Target, a polygalacturonase from Pentapetalae: MQGGSGSASNIKFIDIEMHRVRNPIIIDQNYCTDRQNPCKEQGSAVQVKDVLYHNITGTSTSDVAIRFDCSKSFACEGFVLRGVDLRRSKGDAAAEAFCDNVKFTGINGHVSPMCPH

Starting nanobody (VHH): QVQLQESGGGLVQTGGSLRLSCKASGRTSSIKAMAWSRQAPGKQREFVASITTDDDDEYYSGSVKGRFTVSRDNAKETVYLQMNDLKPEDSAVYYCAAREKDFLPFILESYDYWGRGTQVTVSS

This is the structural model for those sequences.
């Protein structure tokens, strides 16, 4: 039914430094309890498309600094990463990316962490 | 339900420092993030920095990267902005903001409560 259905599109995150942030980059369509997830108020029915991350830098307190957990029914399409450098705030291991059901139209410049496949 | 009061603005020379404070009062337990924005005459309001209340996640505009630090004292319900290496371009009215909803802390349109502002003037 209504209320939660629809789409979020043409979203631009430009020139932001994140310092010890738990979830620097996150889209989670499958469960909406995380306060940094755009679907928090509407559940997993919202399609997310045409999202730009440009010049995003900083540190994450979570091991997974980039999480695109998109639904199979409403895949995240039109995503661009242009100059992303997110590191763990502590420890020796590199930050990780989790990417499911996301389709990129561009990955440009340095991008770290990278989606595994 | 939330009231915000800024302090610490003033006149400072290029290269100098100021520390702004924003005290929150009222129903403060519901606040999820606090932010600083600024607006110079004839210019659009600009995000400066923000901090979340549960994890103290810090976000900064690229324009202030490396020069400004946001911090929070939960016991005093106060957020601070330490501004170092100030430039004439930093001159503006600085506003404190707070919000109750969990959303992206650097999106100023999502903030529900706003202070009256404090003037910062950086002379050359």
């Amino acid at each position: 039914m209504q209320g939660g259905s629809g789409s979020a599109s043409n979203i631009k995150f430009i020139d932001i430094e994140m310092h010890r942030v738990r979830n620097p980059i996150i889209i989670d369509q499958n469960y909406c309890t995380d306060r940094q997830n755009p679907c928090k108020e509407q559940g997993s029915a919202v399609q997310v498309k045409d999202v730009l991350y440009h010049n995003i830098t900083g540190t994450s307190t979570s091991d997974v600094a980039i999480r695109f957990d998109c639904s199979k029914s409403f895949a995240c399409e039109g995503f661009v990463l242009r100059g992303v450098d997110l590191r763990r705030s502590k420890g020796d291991a590199a930050a990780e990316a989790f990417c499911d059901n996301v389709k990129f139209t561009g990955i440009n410049g340095h991008v770290s962490p990278m989606c595994p496949h | 339900q939330v009231q915000l009061q800024e302090s610490g603005g003033g006149l400072v020379q290029t290269g100098g420092s100021l520390r702004l404070s924003c005290k929150a009062s009222g129903r403060t337990s519901s606040i999820k993030a606090m932010a600083w924005s600024r607006q110079a005459p004839g210019k659009q309001r600009e995000f400066v920095a923000s901090i979340t209340t549960d994890d103290d996640d810090e976000y900064y505009s690229g324009s202030v990267k490396g020069r400004f630090t946001v911090s929070r004292d939960n016991a005093k319900e106060t957020v601070y902005l330490q501004m170092n290496d100030l430039k004439p371009e930093d001159s503006a009215v600085y506003y404190c903001a707070a919000r109750e909803k969990d959303f992206l802390p650097f999106i100023l349109e999502s903030y529900d409560y706003w202070g009256r502002g404090t003037q910062v003037t950086v002379s050359s």

The site is an exposed stretch of the target from F13 to R22, part strand and part loop. The binder lies alongside it, with backbone hydrogen bonds from binder E58, Y60 and G62 to target H19, E17 and D15. Binder F47, Y59, L104 and F106 cover a hydrophobic patch made of target F13, I16, M18 and V21, while acidic residues of CDR2 face target R20 and R22.

Residues are numbered sequentially along each chain, not by an antibody scheme. All structures and binding changes here are computed predictions, not experimental observations. Each design makes substitutions in the binder and is compared with the reference, the best design so far, which is initially the starting nanobody.

D54R, in CDR2, leaves predicted binding about the same. The aspartate only grazes target R22, and the arginine finds no lasting partner. In this pose the position seems too peripheral for even a charge reversal to matter, and D54 is retained.

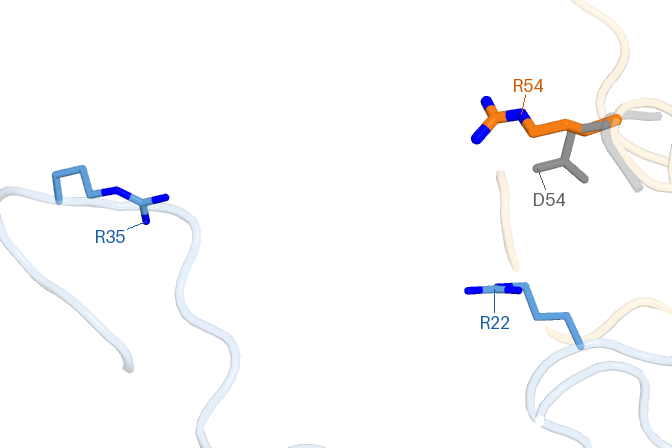
D54R near target R22 and R35, with the old side chain in gray, the new one in orange and target residues in blue. In every panel, a dashed line is a polar contact in that particular model; some don't hold up in repeat predictions, and the text doesn't count them.

L104R, in CDR3, is predicted to be tolerated, without a gain. Arginine rests against target F13 as leucine does. Its long aliphatic stem can probably supply that contact while the charged tip stays in solvent. The reference keeps leucine.

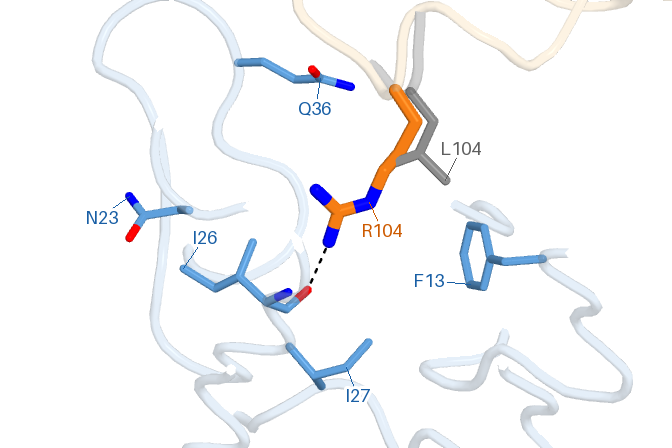
L104R with target F13, N23, I26, I27 and Q36.

With E58D, in CDR2, the nanobody is predicted to bind far worse. The glutamate pairs its backbone with target H19, leans on that histidine and forms a salt bridge with target R20. With aspartate, the complex has no reliable modelled arrangement. The charge is unchanged, so the trouble may lie in drawing the carboxylate closer to the paired backbones, where aspartate tends to be unfavorable.

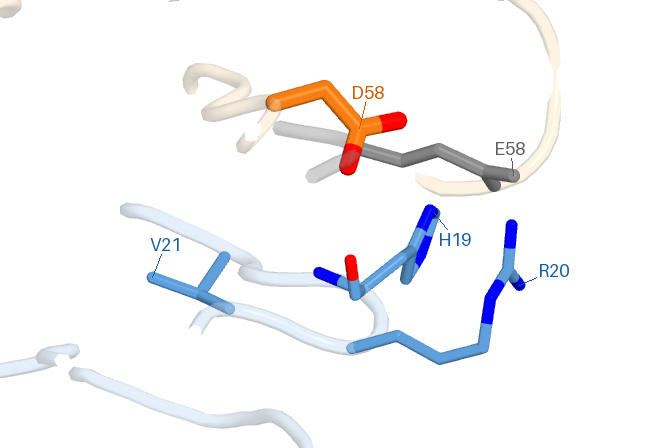
E58D beside target H19, R20 and V21.

D55E+F106E, spanning CDR2 and CDR3, gives a far poorer predicted binder. In the reference, D55 forms a salt bridge with target R22 and F106 sits against target F13 and I16. The variant cannot be placed on the target with confidence. Putting a carboxylate on a hydrophobic patch is the likelier cause, but this design does not separate the two substitutions.

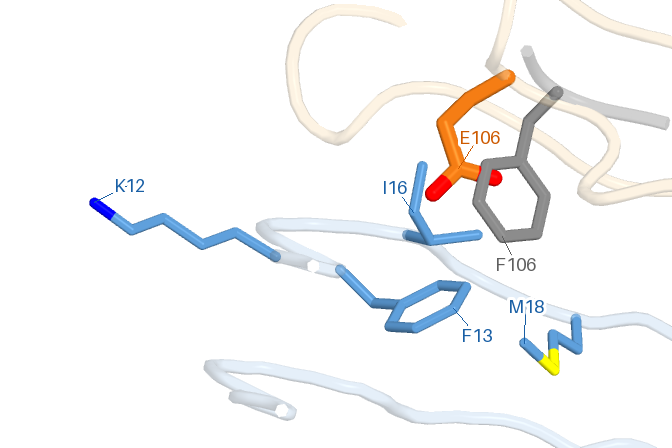
F106E, with the variant laid onto the earlier design's pose, near target K12, F13, I16 and M18.

D57A+E58S, both in CDR2, is predicted to bind better and becomes the reference. A57 keeps the contact with target V21 but gives up the aspartate's hydrogen bond to the backbone of target R22. S58 keeps the backbone pairing with target H19, while losing the side-chain contact with it and the salt bridge to target R20. The bridge from binder D55 to target R22 also disappears.

A gain that comes with lost polar contacts suggests that they were worth little. Exposed salt bridges compete with water, and thinning a crowded run of acids may help the loop settle against the target. Neither substitution can be credited alone.

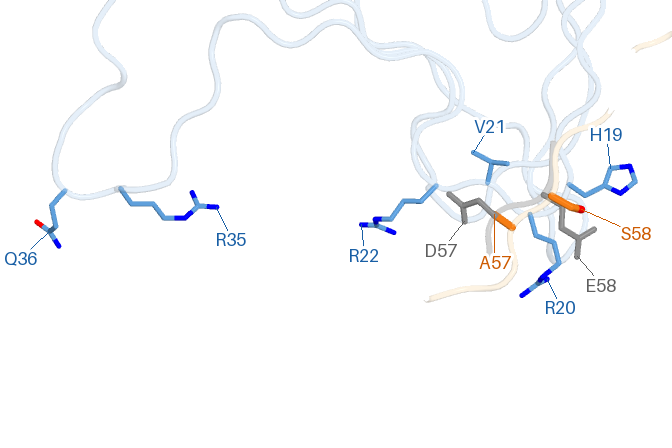
D57A+E58S with target H19, R20, V21, R22, R35 and Q36.

S58D is predicted to be severely damaging. On paper the interface is richer: aspartate retains the backbone pairing with target H19, adds a hydrogen bond and close contact to that residue, and restores the salt bridge to target R20. The contacts therefore do not explain the loss. Aspartate has now fared badly here in two backgrounds, which fits a cost in backbone conformation or in stripping water from a short, charged side chain.

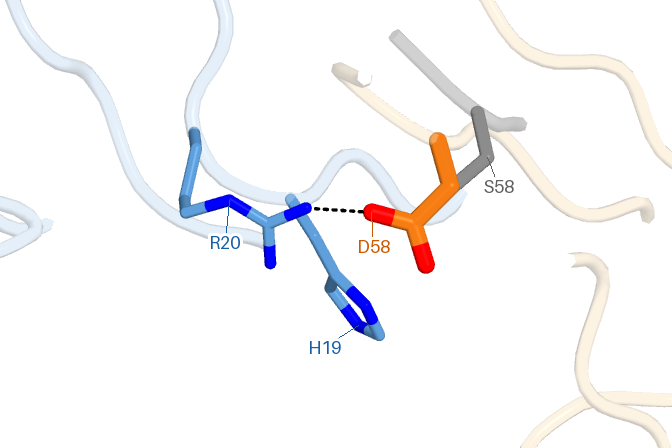
S58D next to target H19 and R20.

Y59S, in CDR2, makes a much poorer predicted binder. Tyrosine spans target M18 and V21, whereas serine reaches only M18. A new contact between binder I107 and target F13 does not make up the difference. The ring probably covers hydrophobic surface that a small polar side chain leaves open.

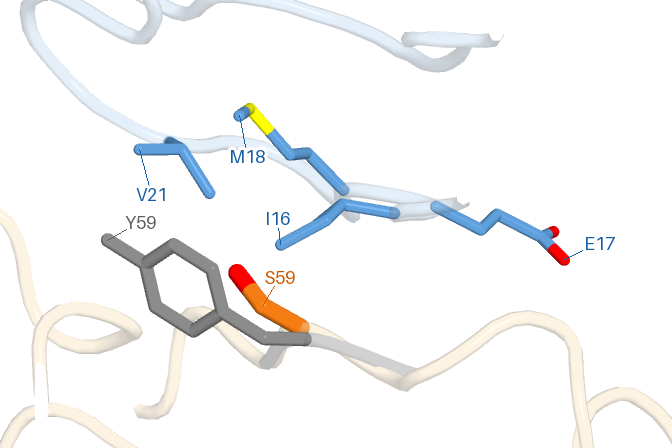
Y59S with target I16, E17, M18 and V21.

The design carrying A57P+F106V is predicted to bind worse. In CDR2, proline touches target V21 as alanine does. In CDR3, valine keeps target F13 and I16 but falls short of M18, which F106 reaches in the reference, and binder I107 moves against F13. Either thinner coverage of the patch or a constrained CDR2 backbone could be responsible.

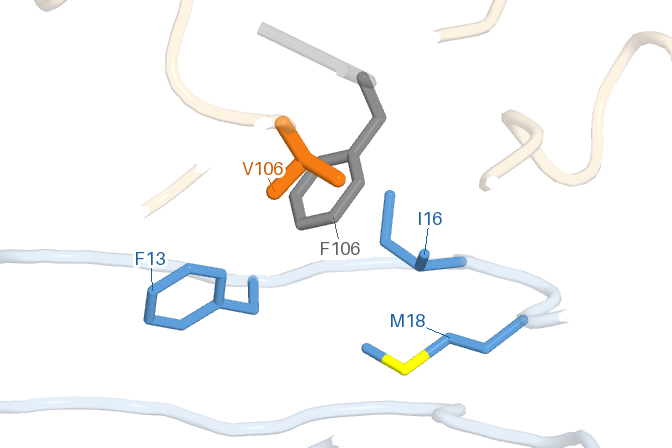
F106V against target F13, I16 and M18.

K101N, in CDR3, makes no appreciable difference to predicted binding. Neither lysine nor asparagine holds a persistent contact with the target, so there is little to gain or lose at the interface. The substitution is not carried forward.

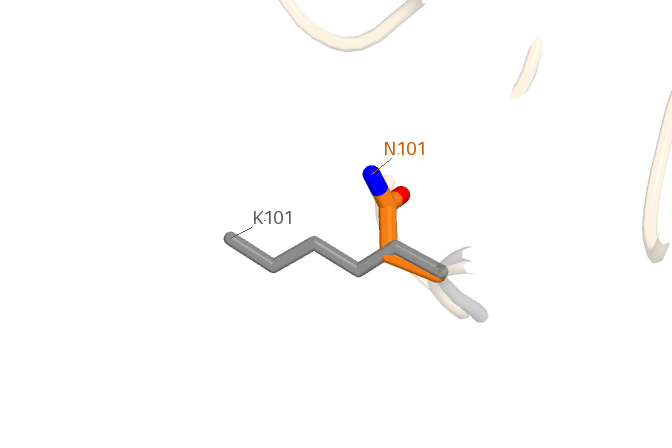
K101N, with the old binder laid onto the new pose and no target residue close enough to draw.

S58Q is predicted to bind about as well as the reference, which keeps its serine. Glutamine preserves the backbone pairing with target H19 and adds side-chain contact with it, to no evident benefit. The position has room for a longer neutral residue, and its useful contribution appears to come mainly from the backbone.

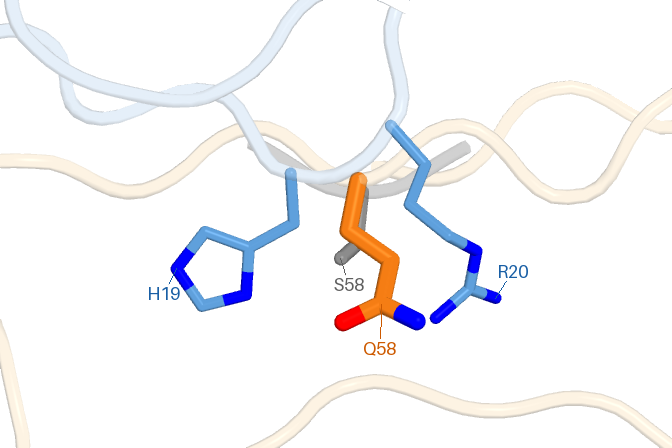
S58Q alongside target H19 and R20.

For L104F, the prediction is essentially unchanged. Phenylalanine lies against target F13 just as leucine does, and bringing two aromatic rings together offers no advantage. Leucine, arginine and phenylalanine all serve, suggesting a partly exposed position that accepts varied side chains with some nonpolar surface. L104 stays.

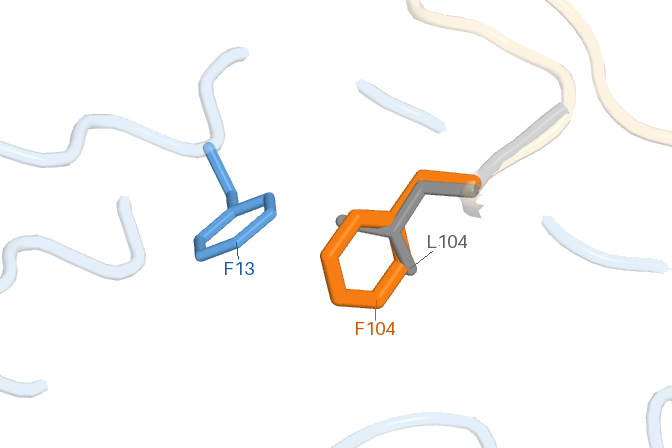
L104F next to target F13.

Y59K is predicted to bind far worse. The tyrosine's contacts with target M18 and V21 give way to a complex with no dependable modelled orientation. Lysine has length, but it is narrow, flexible and charged, and is plausibly a poor substitute for a flat ring over these nonpolar side chains.

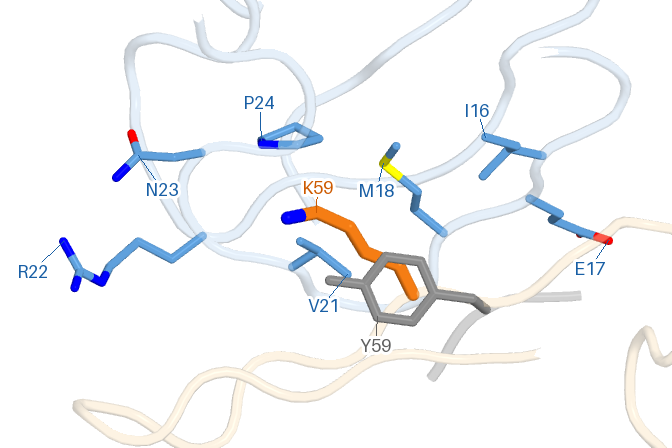
Y59K with target I16, E17, M18, V21, R22, N23 and P24.

S58L+Y59L is a far poorer predicted binder than the reference. L58 keeps the backbone pairing with target H19 and rests against it, and L59 still touches target M18 and V21, but the nanobody shifts on the target. The share of each substitution is unknown. Together with the serine and lysine results at 59, this hints that the site needs the shape of the tyrosine ring as well as hydrophobicity.

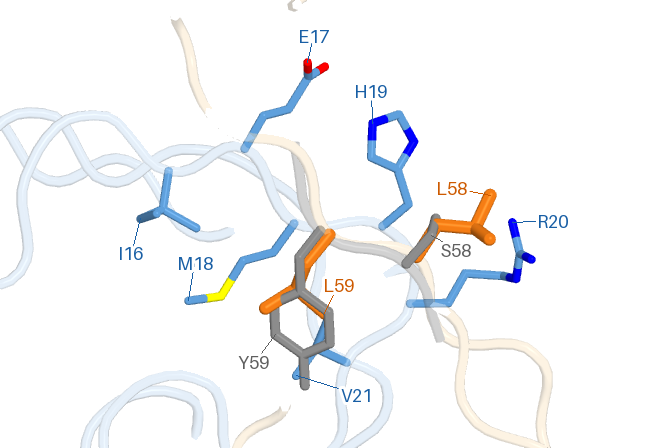
S58L+Y59L along target I16, E17, M18, H19, R20 and V21.

K101T is predicted to be neutral and is not kept. Threonine, like lysine and asparagine, forms no stable contact with the target. This CDR3 position appears indifferent to the polar residues tried, charged or not.

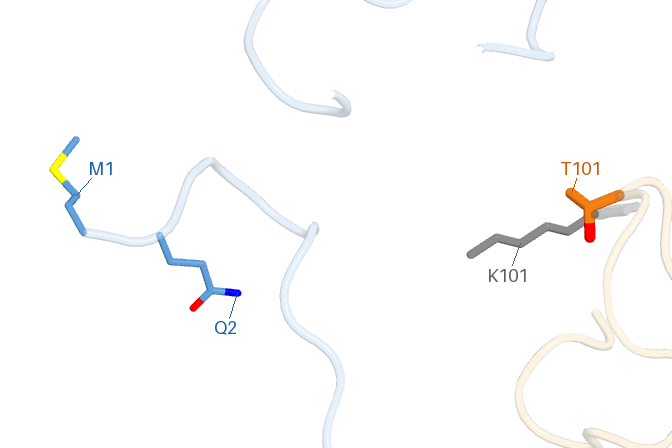
K101T near target M1 and Q2.

R99Q, at the start of CDR3, is predicted to be advantageous and joins the reference. Neither arginine nor glutamine engages the target steadily, so direct contacts do not account for the gain. An indirect effect is possible, through the conformation of CDR3 or through removing a positive charge from a binder that approaches several basic target residues.

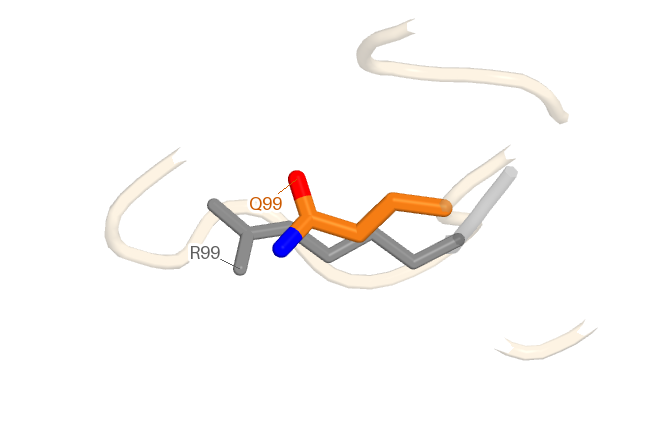
R99Q, with no target residue close enough to draw.

With S58Q+F106W, predicted binding stays level and the reference is unchanged. Q58 again adds contact with target H19, and W106 covers target F13, I16 and M18 as phenylalanine does. Elsewhere, binder T52 meets target R35, binder D54 forms a salt bridge with it, and binder Y59 hydrogen-bonds to target Q36. These additions bring no net gain. Since S58Q alone was neutral, the simplest reading is that the patch also accepts the larger aromatic at 106.

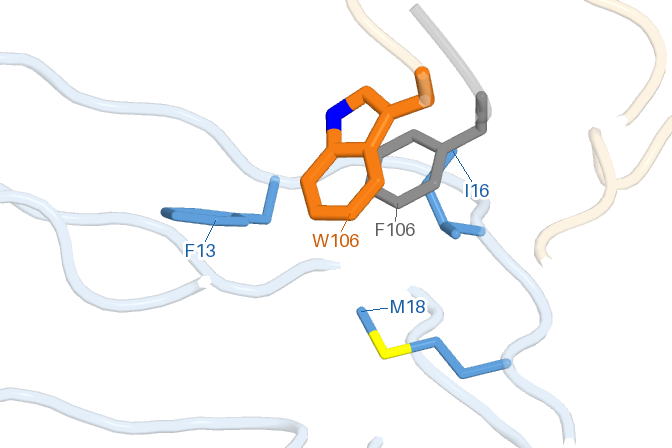
F106W over target F13, I16 and M18.

S110Y, in CDR3, yields a better predicted binder and becomes the reference. Serine has no lasting target contact, while tyrosine reaches E41 in a target helix, lying against it and forming a hydrogen bond. Its length and terminal hydroxyl suit a carboxylate at the edge of the interface.

In CDR2, binder T52 now touches target R35, and binder D54 and D55 both form salt bridges with it. Some of these R35 contacts appeared in the previous design without benefit, so the new link to E41 is a plausible source of the gain, though the wider rearrangement may contribute.

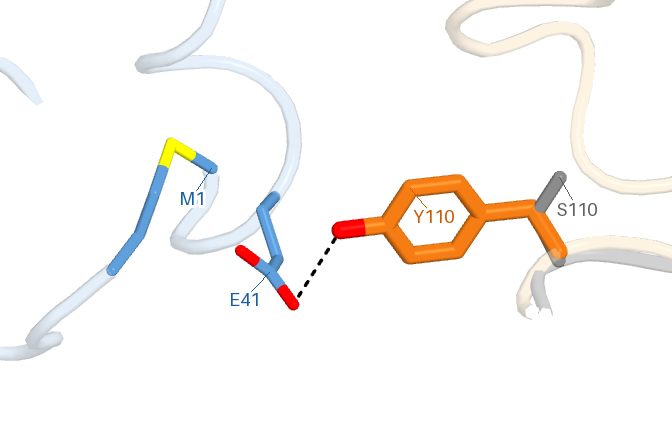
S110Y with target M1 and E41, the old binder laid onto the new pose.

A57P on its own is predicted to bind worse and is not adopted. Proline preserves the contact with target V21, but the neighboring residues rearrange. Binder D55 turns to target R20, making a salt bridge and a backbone hydrogen bond, and T52, D54 and D55 all lose target R35. Proline's restricted backbone probably reshapes CDR2. Because it is damaging alone, the earlier A57P+F106V loss cannot be assigned to the valine.

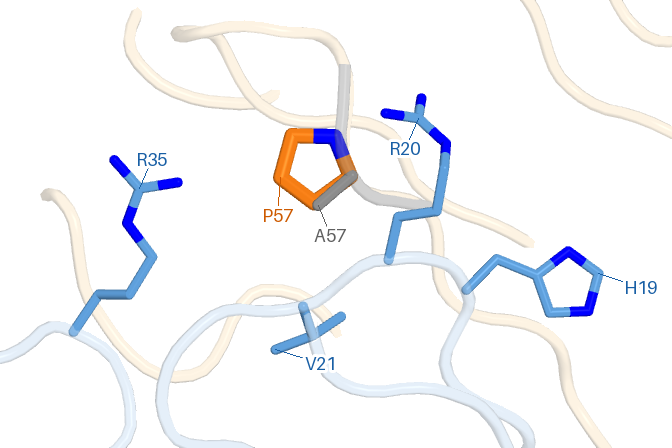
A57P with target H19, R20, V21 and R35.

The best design overall carries D57A+E58S+R99Q+S110Y. It is predicted to bind far better than the starting nanobody, and its interface is modelled with confidence.

Final sequence: QVQLQESGGGLVQTGGSLRLSCKASGRTSSIKAMAWSRQAPGKQREFVASITTDDDASYYSGSVKGRFTVSRDNAKETVYLQMNDLKPEDSAVYYCAAQEKDFLPFILEYYDYWGRGTQVTVSS

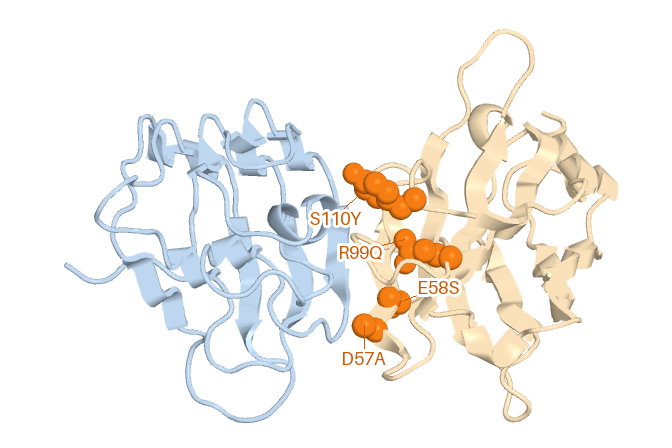
The whole final complex, with the target in pale blue, the binder in pale orange and the side chains that differ from the start as orange spheres.

The predictions favor a binder that pairs its backbone with target D15, E17 and H19 through positions 62, 60 and 58, and covers the adjoining hydrophobic patch with aromatic rings. Tyrosine at 59, against target I16, M18, V21 and Q36, has the strongest support, as every design replacing it fares far worse. Phenylalanine at 106 covers target F13, I16 and M18, with tryptophan apparently acceptable, while 104 accepts varied side chains against F13. In CDR2, the favored combination is alanine at 57 with a neutral polar residue, serine or glutamine, at 58.

Around the target's R35 to E41 segment, the predictions favor tyrosine at 110 to reach E41, and glutamine over arginine at 99, though that residue makes no steady contact. In the final model, binder D54, D55 and D102 pair with target R35, D102 also pairs with K40, and binder F103 lies against target M1, P38, K40 and E41. The individual value of these contacts is untested. Position 101 offers little leverage.

The substitutions to avoid are aspartate at 58, proline at 57, loss of the ring at 59 and probably an acid at 106. Salt bridges to target R20 and R22 appear dispensable, and extra contacts alone are a poor guide to predicted binding at this site.